Acetyltransferases of the bS18 type present a binder with a mixed surface: exposed aromatic and greasy side chains sit among acidic and basic ones. A binder must cover the greasy parts without burying a charge that has no partner. The target here is [Ribosomal protein bS18]-alanine N-acetyltransferase from Pseudidiomarina, possibly just one domain of it. The structures are modelled, and every effect on binding comes from a computed interface score, not from an experiment.

The target sequence is: MAPRIVELVSYPSDMLEIEQACHFSPWSETTLRDCFRQSYLIYGALTEHNELLGYCIVQVIADEFNLMNIAVRPSHQGQGIGAQLLARLQESAAAAKAKIWLEVRVSNAQAIRLYESFGFKVIGKRPHYYRCATGYEDALVMGWHGEHATA

The starting binder, a 66-residue minibinder, is: MSEELRENLEKFRKFLKEFKEFKKRYSAFKKSGKASEERERFYEETWPIYRRAYEKFLRKLEELLQ

Here is the predicted structure of the unmutated complex.
Amino acid sequence: MAPRIVELVSYPSDMLEIEQACHFSPWSETTLRDCFRQSYLIYGALTEHNELLGYCIVQVIADEFNLMNIAVRPSHQGQGIGAQLLARLQESAAAAKAKIWLEVRVSNAQAIRLYESFGFKVIGKRPHYYRCATGYEDALVMGWHGEHATA
Amino acid sequence: MSEELRENLEKFRKFLKEFKEFKKRYSAFKKSGKASEERERFYEETWPIYRRAYEKFLRKLEELLQ
């Protein structure tokens, strides 16, 4: 059963669990909750029973959508949920005539391929930006804008 | 005043209100005395985004006023 992609307007109880399972340096519960009190756009992927499978957190400032965080429950990775969240984000950015900006670990080949397949392009690199088990790794800076959606 | 200038001024006004709220939350965090490296990094990573947007708005408005 395909999940529903919805805008989240209040903090869901299992968001922290997903965050902690997905990220080497997870955000705290306080930080996650603050995104619901600030000018953020948050999409969640829900089962038919309203169980949270994944989310993305976007900071909207001016004509830039900054994809700050994206996570999919490990048990449900590889099923296109991240792609569905990204597609919904692009729909919103296109409607707002906004660009999307993100940073991603250079080691995250799967995410990079996904972003490239959605038309994101590498626009820069930040050396030694992310902590990892052996020290630090670089981040790629990637951008998208709707000029390619001209039809 | 041109329509484009009016639109950009309204966007800037909304941005400034949001930036002011962000600064208040960060100040409250600092005053709370609660140590959190994660929270401090979150605010430190977010400041440049607001500063970059502020500069972008100013440059756009200067362009429209020429």
């Amino acid at each position: 059963m395909a999940p529903r992609i919805v805008e989240l307007v209040s903090y869901p109880s299992d968001m922290l669990e997903i965050e902690q399972a997905c990220h080497f340096s997870p955000w705290s519960e306080t930080t996650l909750r603050d995104c619901f009190r600030q000018s953020y756009l948050i999409y969640g992927a829900l089962t038919e029973h309203n169980e949270l499978l994944g989310y993305c957190i976007v900071q909207v400032i001016a004509d830039e959508f900054n994809l700050m965080n994206i996570a999919v429950r490990p048990s449900h990775q590889g099923q296109g949920i991240g792609a569905q969240l990204l597609a919904r984000l692009q729909e919103s950015a296109a409607a707002a005539k906004a660009k999307i900006w993100l940073e991603v670990r250079v080691s995250n080949a799967q995410a990079i391929r996904l972003y490239e397949s959605f038309g994101f392009k590498v626009i820069g690199k930040r050396p030694h930006y992310y902590r990892c088990a052996t020290g630090y790794e670089d981040a790629l800076v990637m951008g998208w804008h709707g000029e390619h959606a001209t039809a | 005043m041109s329509e484009e200038l009016r639109e950009n001024l309204e966007k800037f006004r909304k941005f400034l209100k949001e930036f002011k709220e962000f600064k208040k939350r960060y100040s409250a965090f600092k005053k709370s005395g609660k140590a959190s490296e994660e929270r401090e990094r979150f605010y430190e990573e977010t400041w440049p985004i607001y500063r970059r947007a502020y500069e972008k708005f100013l440059r756009k408005l200067e362009e429209l006023l020429q």

On the target, W27, S28, T31 and D34 lie close together, D63 and E64 supply acid near I61, and R126 and R131 supply positive charge. The binder has two helices joined by a loop. The starting design has no clear predicted pose, so its own contacts can't be read reliably. Each candidate below is compared with the reference, the best design so far; try calling each one before reading on.

## Candidate 1: N8→H + F42→L

N8 is on the binder's helix 1 and F42 on helix 2. Neither has a dependable contact to describe beforehand. The candidate outperforms the starting design in silico and becomes the reference. L42 now packs against the target's W27, while H8 touches nothing consistently. A greasy leucine suits an aromatic neighbour, though the two edits aren't separated.

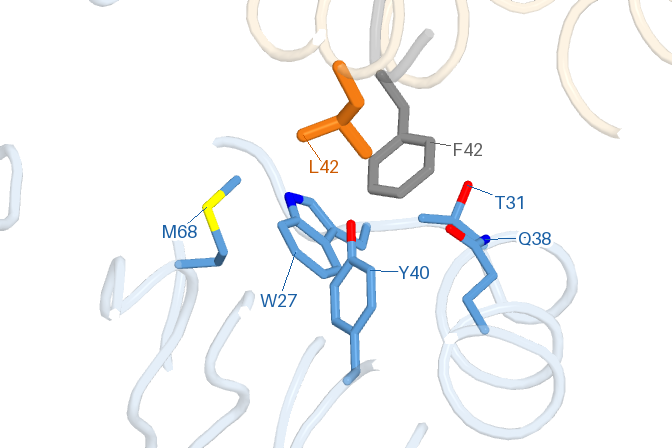
F42→L on the binder, old side chain gray and new one orange, with target residues W27, T31, Q38, Y40 and M68 in blue. These views use one predicted model apiece and draw its polar contacts as dashes; the text goes by what most predictions agree on, which may be fewer bonds.

## Candidate 2: R52→N + K56→R

Both residues are on helix 2, facing target acids: R52 forms a salt bridge with E64, and K56 forms one with D63. This candidate underperforms in silico, so the reference stays. Neither new side chain has a clear modelled position. Losing the positive charge at 52 is a plausible cause, since K56→R keeps its charge, but the pair was only tried together.

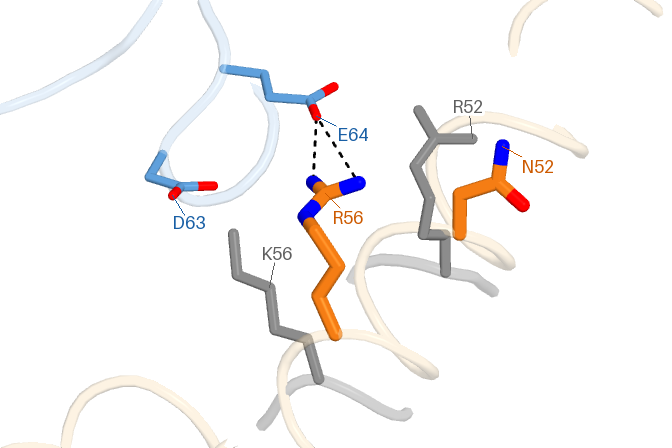
R52→N and K56→R beside target residues D63 and E64.

## Candidate 3: F15→Y + E38→M

F15, on helix 1, only grazes the target's I61 and A62. E38, on helix 2, does more: it packs against W27 and S28, and hydrogen-bonds to S28, T31 and the backbone of S28. The pair is predicted to weaken binding by a large margin, and the reference is kept. The new residues have no reliable pose. Methionine can't replace the carboxylate's hydrogen bonds, which probably hurts; the share due to F15→Y is open.

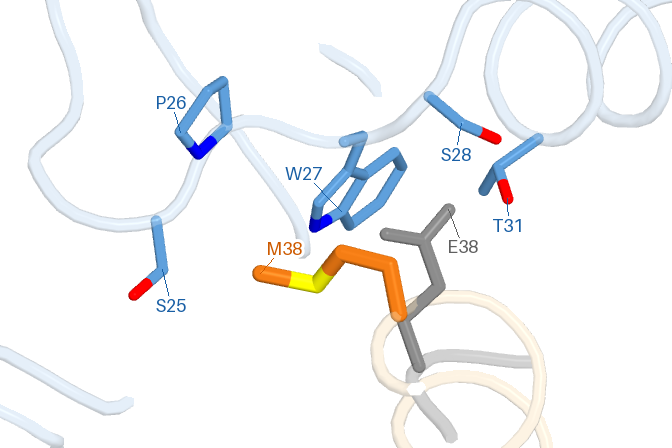
E38→M with target residues S25, P26, W27, S28 and T31.

## Candidate 4: E38→M

Here is the position 38 edit alone, on the same reference, with E38 making the contacts just described. It too underperforms in silico, though by less than the pair did, and it is not carried forward. M38 has no trustworthy placement. The likely loss is again the acid's polar contacts with S28 and T31. The gap between the two candidates suggests that F15→Y adds harm of its own.

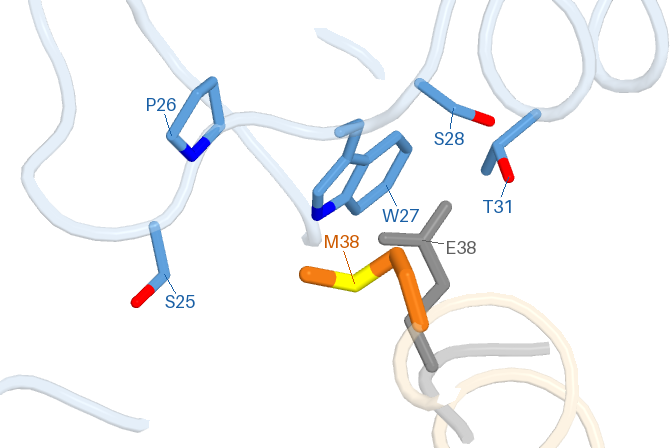
E38→M as a single edit, with target residues S25, P26, W27, S28 and T31.

## Candidate 5: E38→R

The same glutamate, with the same W27, S28 and T31 contacts, now becomes a long, positively charged arginine. Predicted binding weakens greatly, and the reference doesn't change. No convincing pose emerges for R38. Reversing the charge removes the carboxylate that served the S28 and T31 hydrogen bonds, which fits the drop.

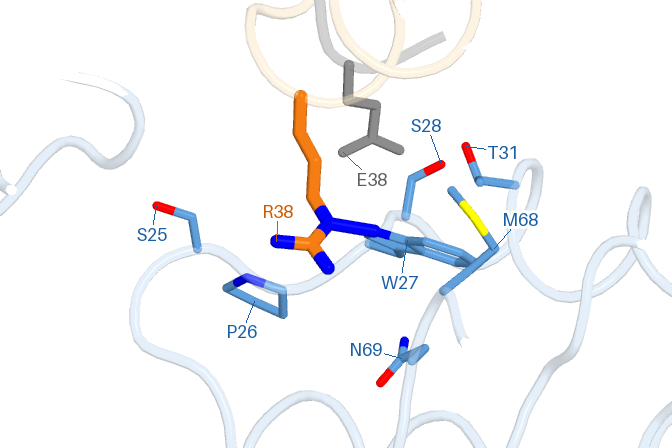
E38→R with target residues S25, P26, W27, S28, T31, M68 and N69.

## Candidate 6: R51→Q

R51 is on helix 2 and has no consistent contact with the target. Swapping it for neutral glutamine is predicted to strengthen binding, and the edit is carried forward. Q51 doesn't reach the target steadily either, so the contacts don't explain the gain.

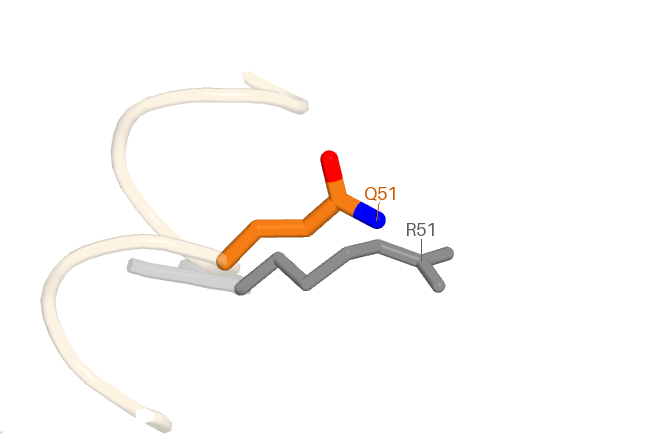
R51→Q on the binder, with no target residue close enough to be drawn.

## Candidate 7: E38→M again

In the new reference, E38 packs against the target's W27 and T31 and hydrogen-bonds to T31 and to the backbone of S28. With Q51 now in place, methionine gets a second try. It still underperforms in silico, and the reference stands. This time M38 is placed clearly enough to show packing on W27, but the hydrogen bonds are gone. Greasy contact alone seems not to make up for them.

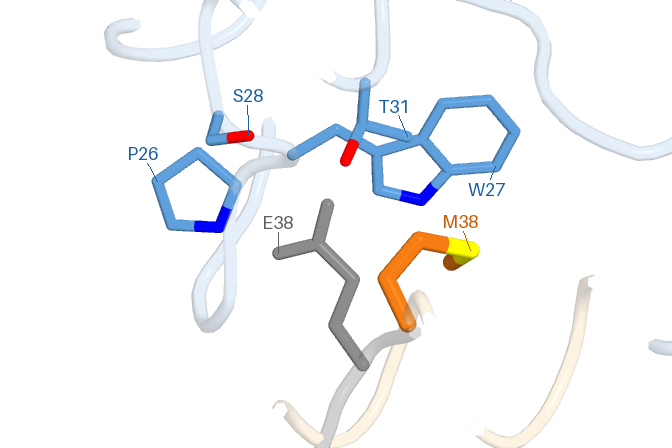
E38→M in the R51→Q background, with target residues P26, W27, S28 and T31.

## Candidate 8: E18→D + A53→R

E18, on helix 1, lightly touches the target's S39. A53, on helix 2, lightly touches I61 and A62. One edit shortens an acid; the other puts a large positive side chain where a small one was. The candidate falls far below the reference in silico and is dropped. Neither new residue has a dependable pose, so the contacts give no firm reason.

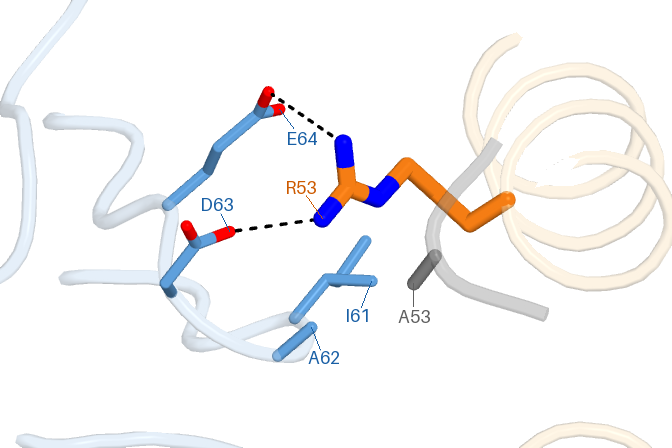
A53→R with target residues I61, A62, D63 and E64.

## Candidate 9: E38→D + E45→A + Y50→R

All three sit on helix 2. E38 keeps its W27, T31 and S28 contacts in the reference. E45 packs on and hydrogen-bonds to the target's Y129, although it also lies near E103, a like charge. Y50 packs on I61. Together the edits are predicted to weaken binding severely, and the reference remains. None of the new side chains is placed with confidence. Alanine can't hydrogen-bond through its side chain, and arginine is a poor match for greasy I61, but the blame can't be divided among the three.

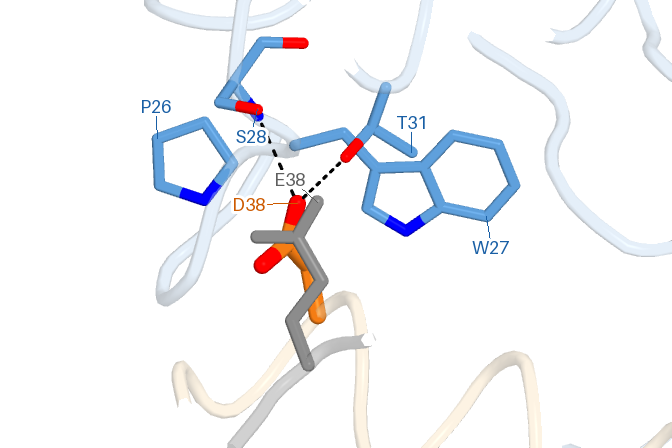
E38→D with target residues P26, W27, S28 and T31.

## Candidate 10: R39→K

R39, on helix 2, makes a salt bridge with the target's D34. Lysine keeps the positive charge in a different shape. The candidate performs about level with the reference in silico, so R39 stays. K39 holds the salt bridge to D34 and also packs on T31. Charge appears to matter more here than the choice between arginine and lysine.

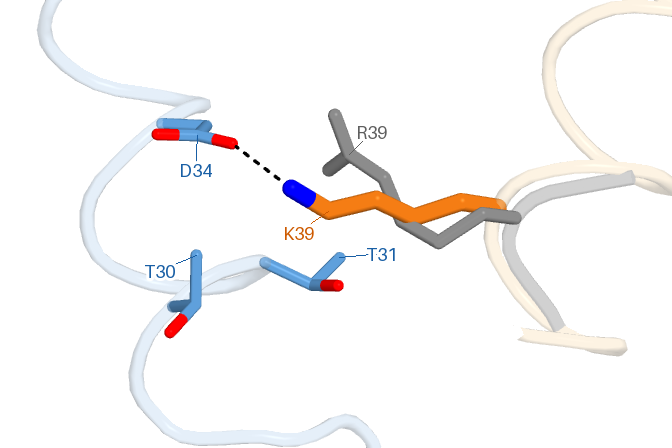
R39→K with target residues T30, T31 and D34.

## Candidate 11: E37→P

E37 is on helix 2, in a salt bridge with the target's R131. Proline replaces it. Binding is predicted to weaken drastically, and the edit is discarded. P37 has no reliable pose. Proline carries no charge for R131 and tends to disrupt a helix, so either effect, or both, could be at work.

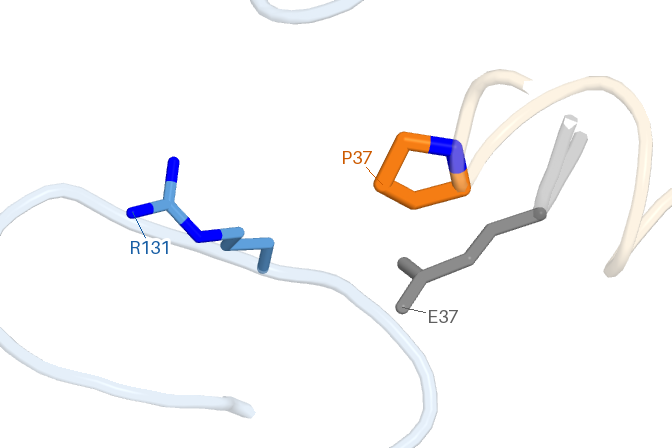
E37→P with target residue R131.

## Candidate 12: E18→D + E38→D + A53→R

The E18→D and A53→R pair returns, now joined by E38→D. Before the edits, E18 grazes S39, A53 grazes I61 and A62, and E38 has its usual contacts with W27, S28 and T31. This trio outperforms the reference in silico and replaces it. D38 keeps the W27 and T31 packing and hydrogen-bonds to S28, T31 and the backbone of S28. R53 forms salt bridges with D63 and E64, while D18 only skims S39 and V60. Since the pair without E38→D did badly, aspartate at 38 seems to help in this setting.

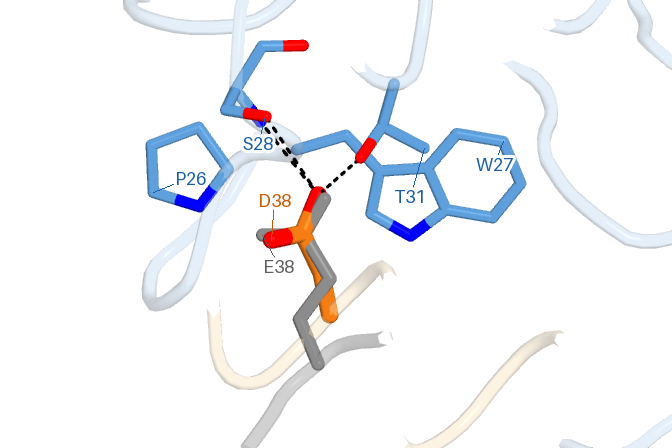
E38→D with target residues P26, W27, S28 and T31.

## Candidate 13: Y43→F + Y50→W

Both tyrosines are on helix 2. Y43 hydrogen-bonds to the target's Q38, and Y50 packs on I61. The candidate underperforms by a wide margin in silico, leaving the reference in place. W50 still packs on I61, but F43 has no steady contact. Phenylalanine lacks the hydroxyl needed for the Q38 hydrogen bond, a likely part of the loss; F15 also gives up its packing on I61.

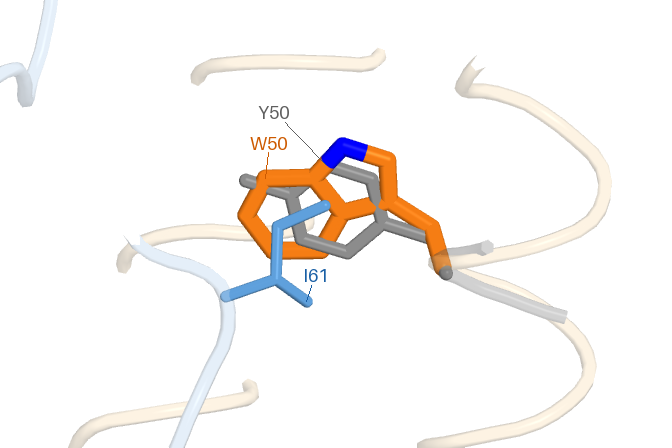
Y50→W with target residue I61.

## Candidate 14: D18→E + R53→I

This candidate restores glutamate at 18, where D18 barely meets S39 and V60. It also replaces R53, which has salt bridges to D63 and E64, with isoleucine. Predicted binding is essentially unchanged, and the reference is retained. I53 packs on I61 and E64 instead, and E18 just brushes A62. Greasy contact with I61 may offset the lost charge pairing.

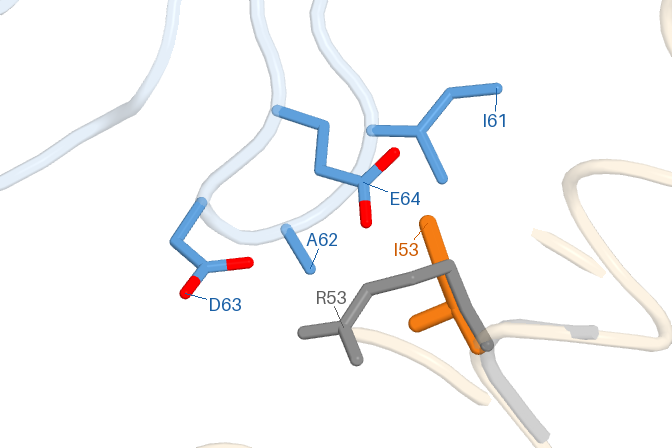
R53→I with target residues I61, A62, D63 and E64.

## Candidate 15: W47→S

W47 is on helix 2 without a consistent target contact. Small, polar serine takes its place. The candidate is predicted to weaken binding, so tryptophan stays. S47 doesn't touch the target steadily either. Elsewhere, R41 loses a hydrogen bond to the backbone of Y129, but why this edit would cause that is unclear.

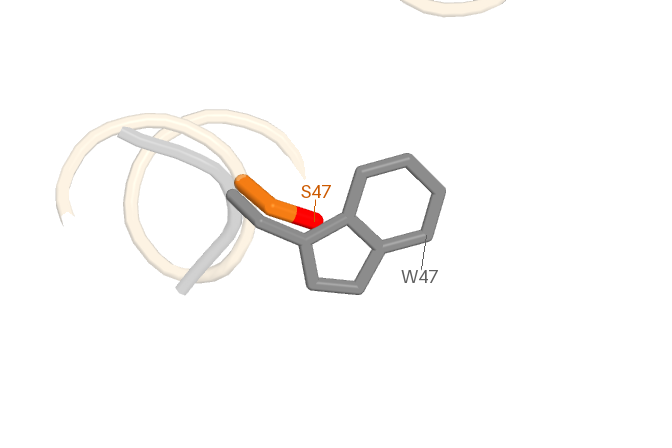
W47→S on the binder, with no target residue close enough to be drawn.

## Candidate 16: R25→Y + K34→D

R25, on helix 1, packs on the target's Q38. K34, in the loop between the helices, has no steady contact. The pair outperforms the reference by a large margin in silico and is carried forward. Y25 packs on D34, R37 and Q38, D34 of the binder still touches nothing consistently, and D18 gains a hydrogen bond to S39. The broader tyrosine contact is a plausible contributor, but the loop edit can't be ruled out.

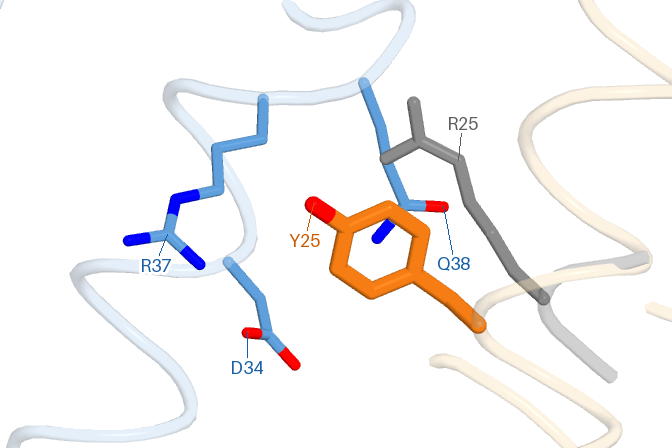
R25→Y with target residues D34, R37 and Q38.

## Where it ends up

That last candidate is the best design overall, predicted to bind far better than the start, with a confident modelled interface. Whether it binds in reality is unknown.

The final binder sequence is: MSEELREHLEKFRKFLKDFKEFKKYYSAFKKSGDASEDRERLYEETWPIYQRRYEKFLRKLEELLQ

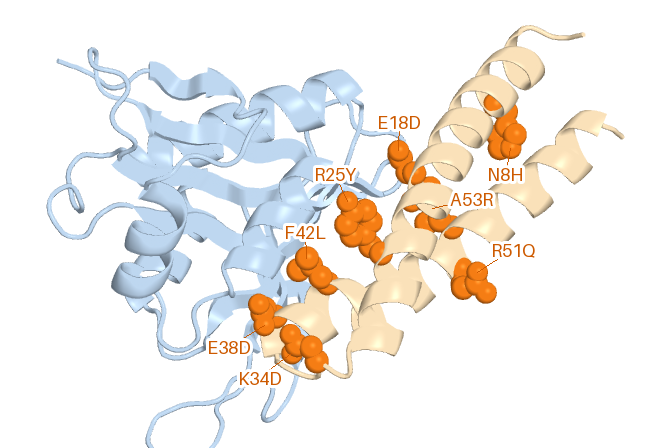
The whole final complex, target in pale blue and binder in pale orange, with side chains that differ from the start as orange spheres.

## What this target wants from a binder

The predictions favor a short acid at 38, set against W27, S28 and T31. Methionine and arginine both did worse there, and aspartate did well only in the trio with E18→D and A53→R. Beside it, L42 covers W27 and T31, and a positive charge at 39 pairs with D34, as arginine or lysine.

Around I61, the final design uses F15, I49 and Y50, so greasy or aromatic side chains look suitable. Near D63 and E64, R52 and R53 supply positive charge, though isoleucine at 53 did about as well when tested with D18→E. E37 and E45 place acids by R131 and R126, and Y43 offers a hydroxyl for D34 and Q38. Tyrosine at 25 looks promising, with its credit still shared with K34→D.

What to avoid, on these predictions, is proline at 37 and the loss of the acid at 38. Positions 47 and 51 are a caution: both affected the outcome without steady target contacts, so a contact list alone won't predict every edit.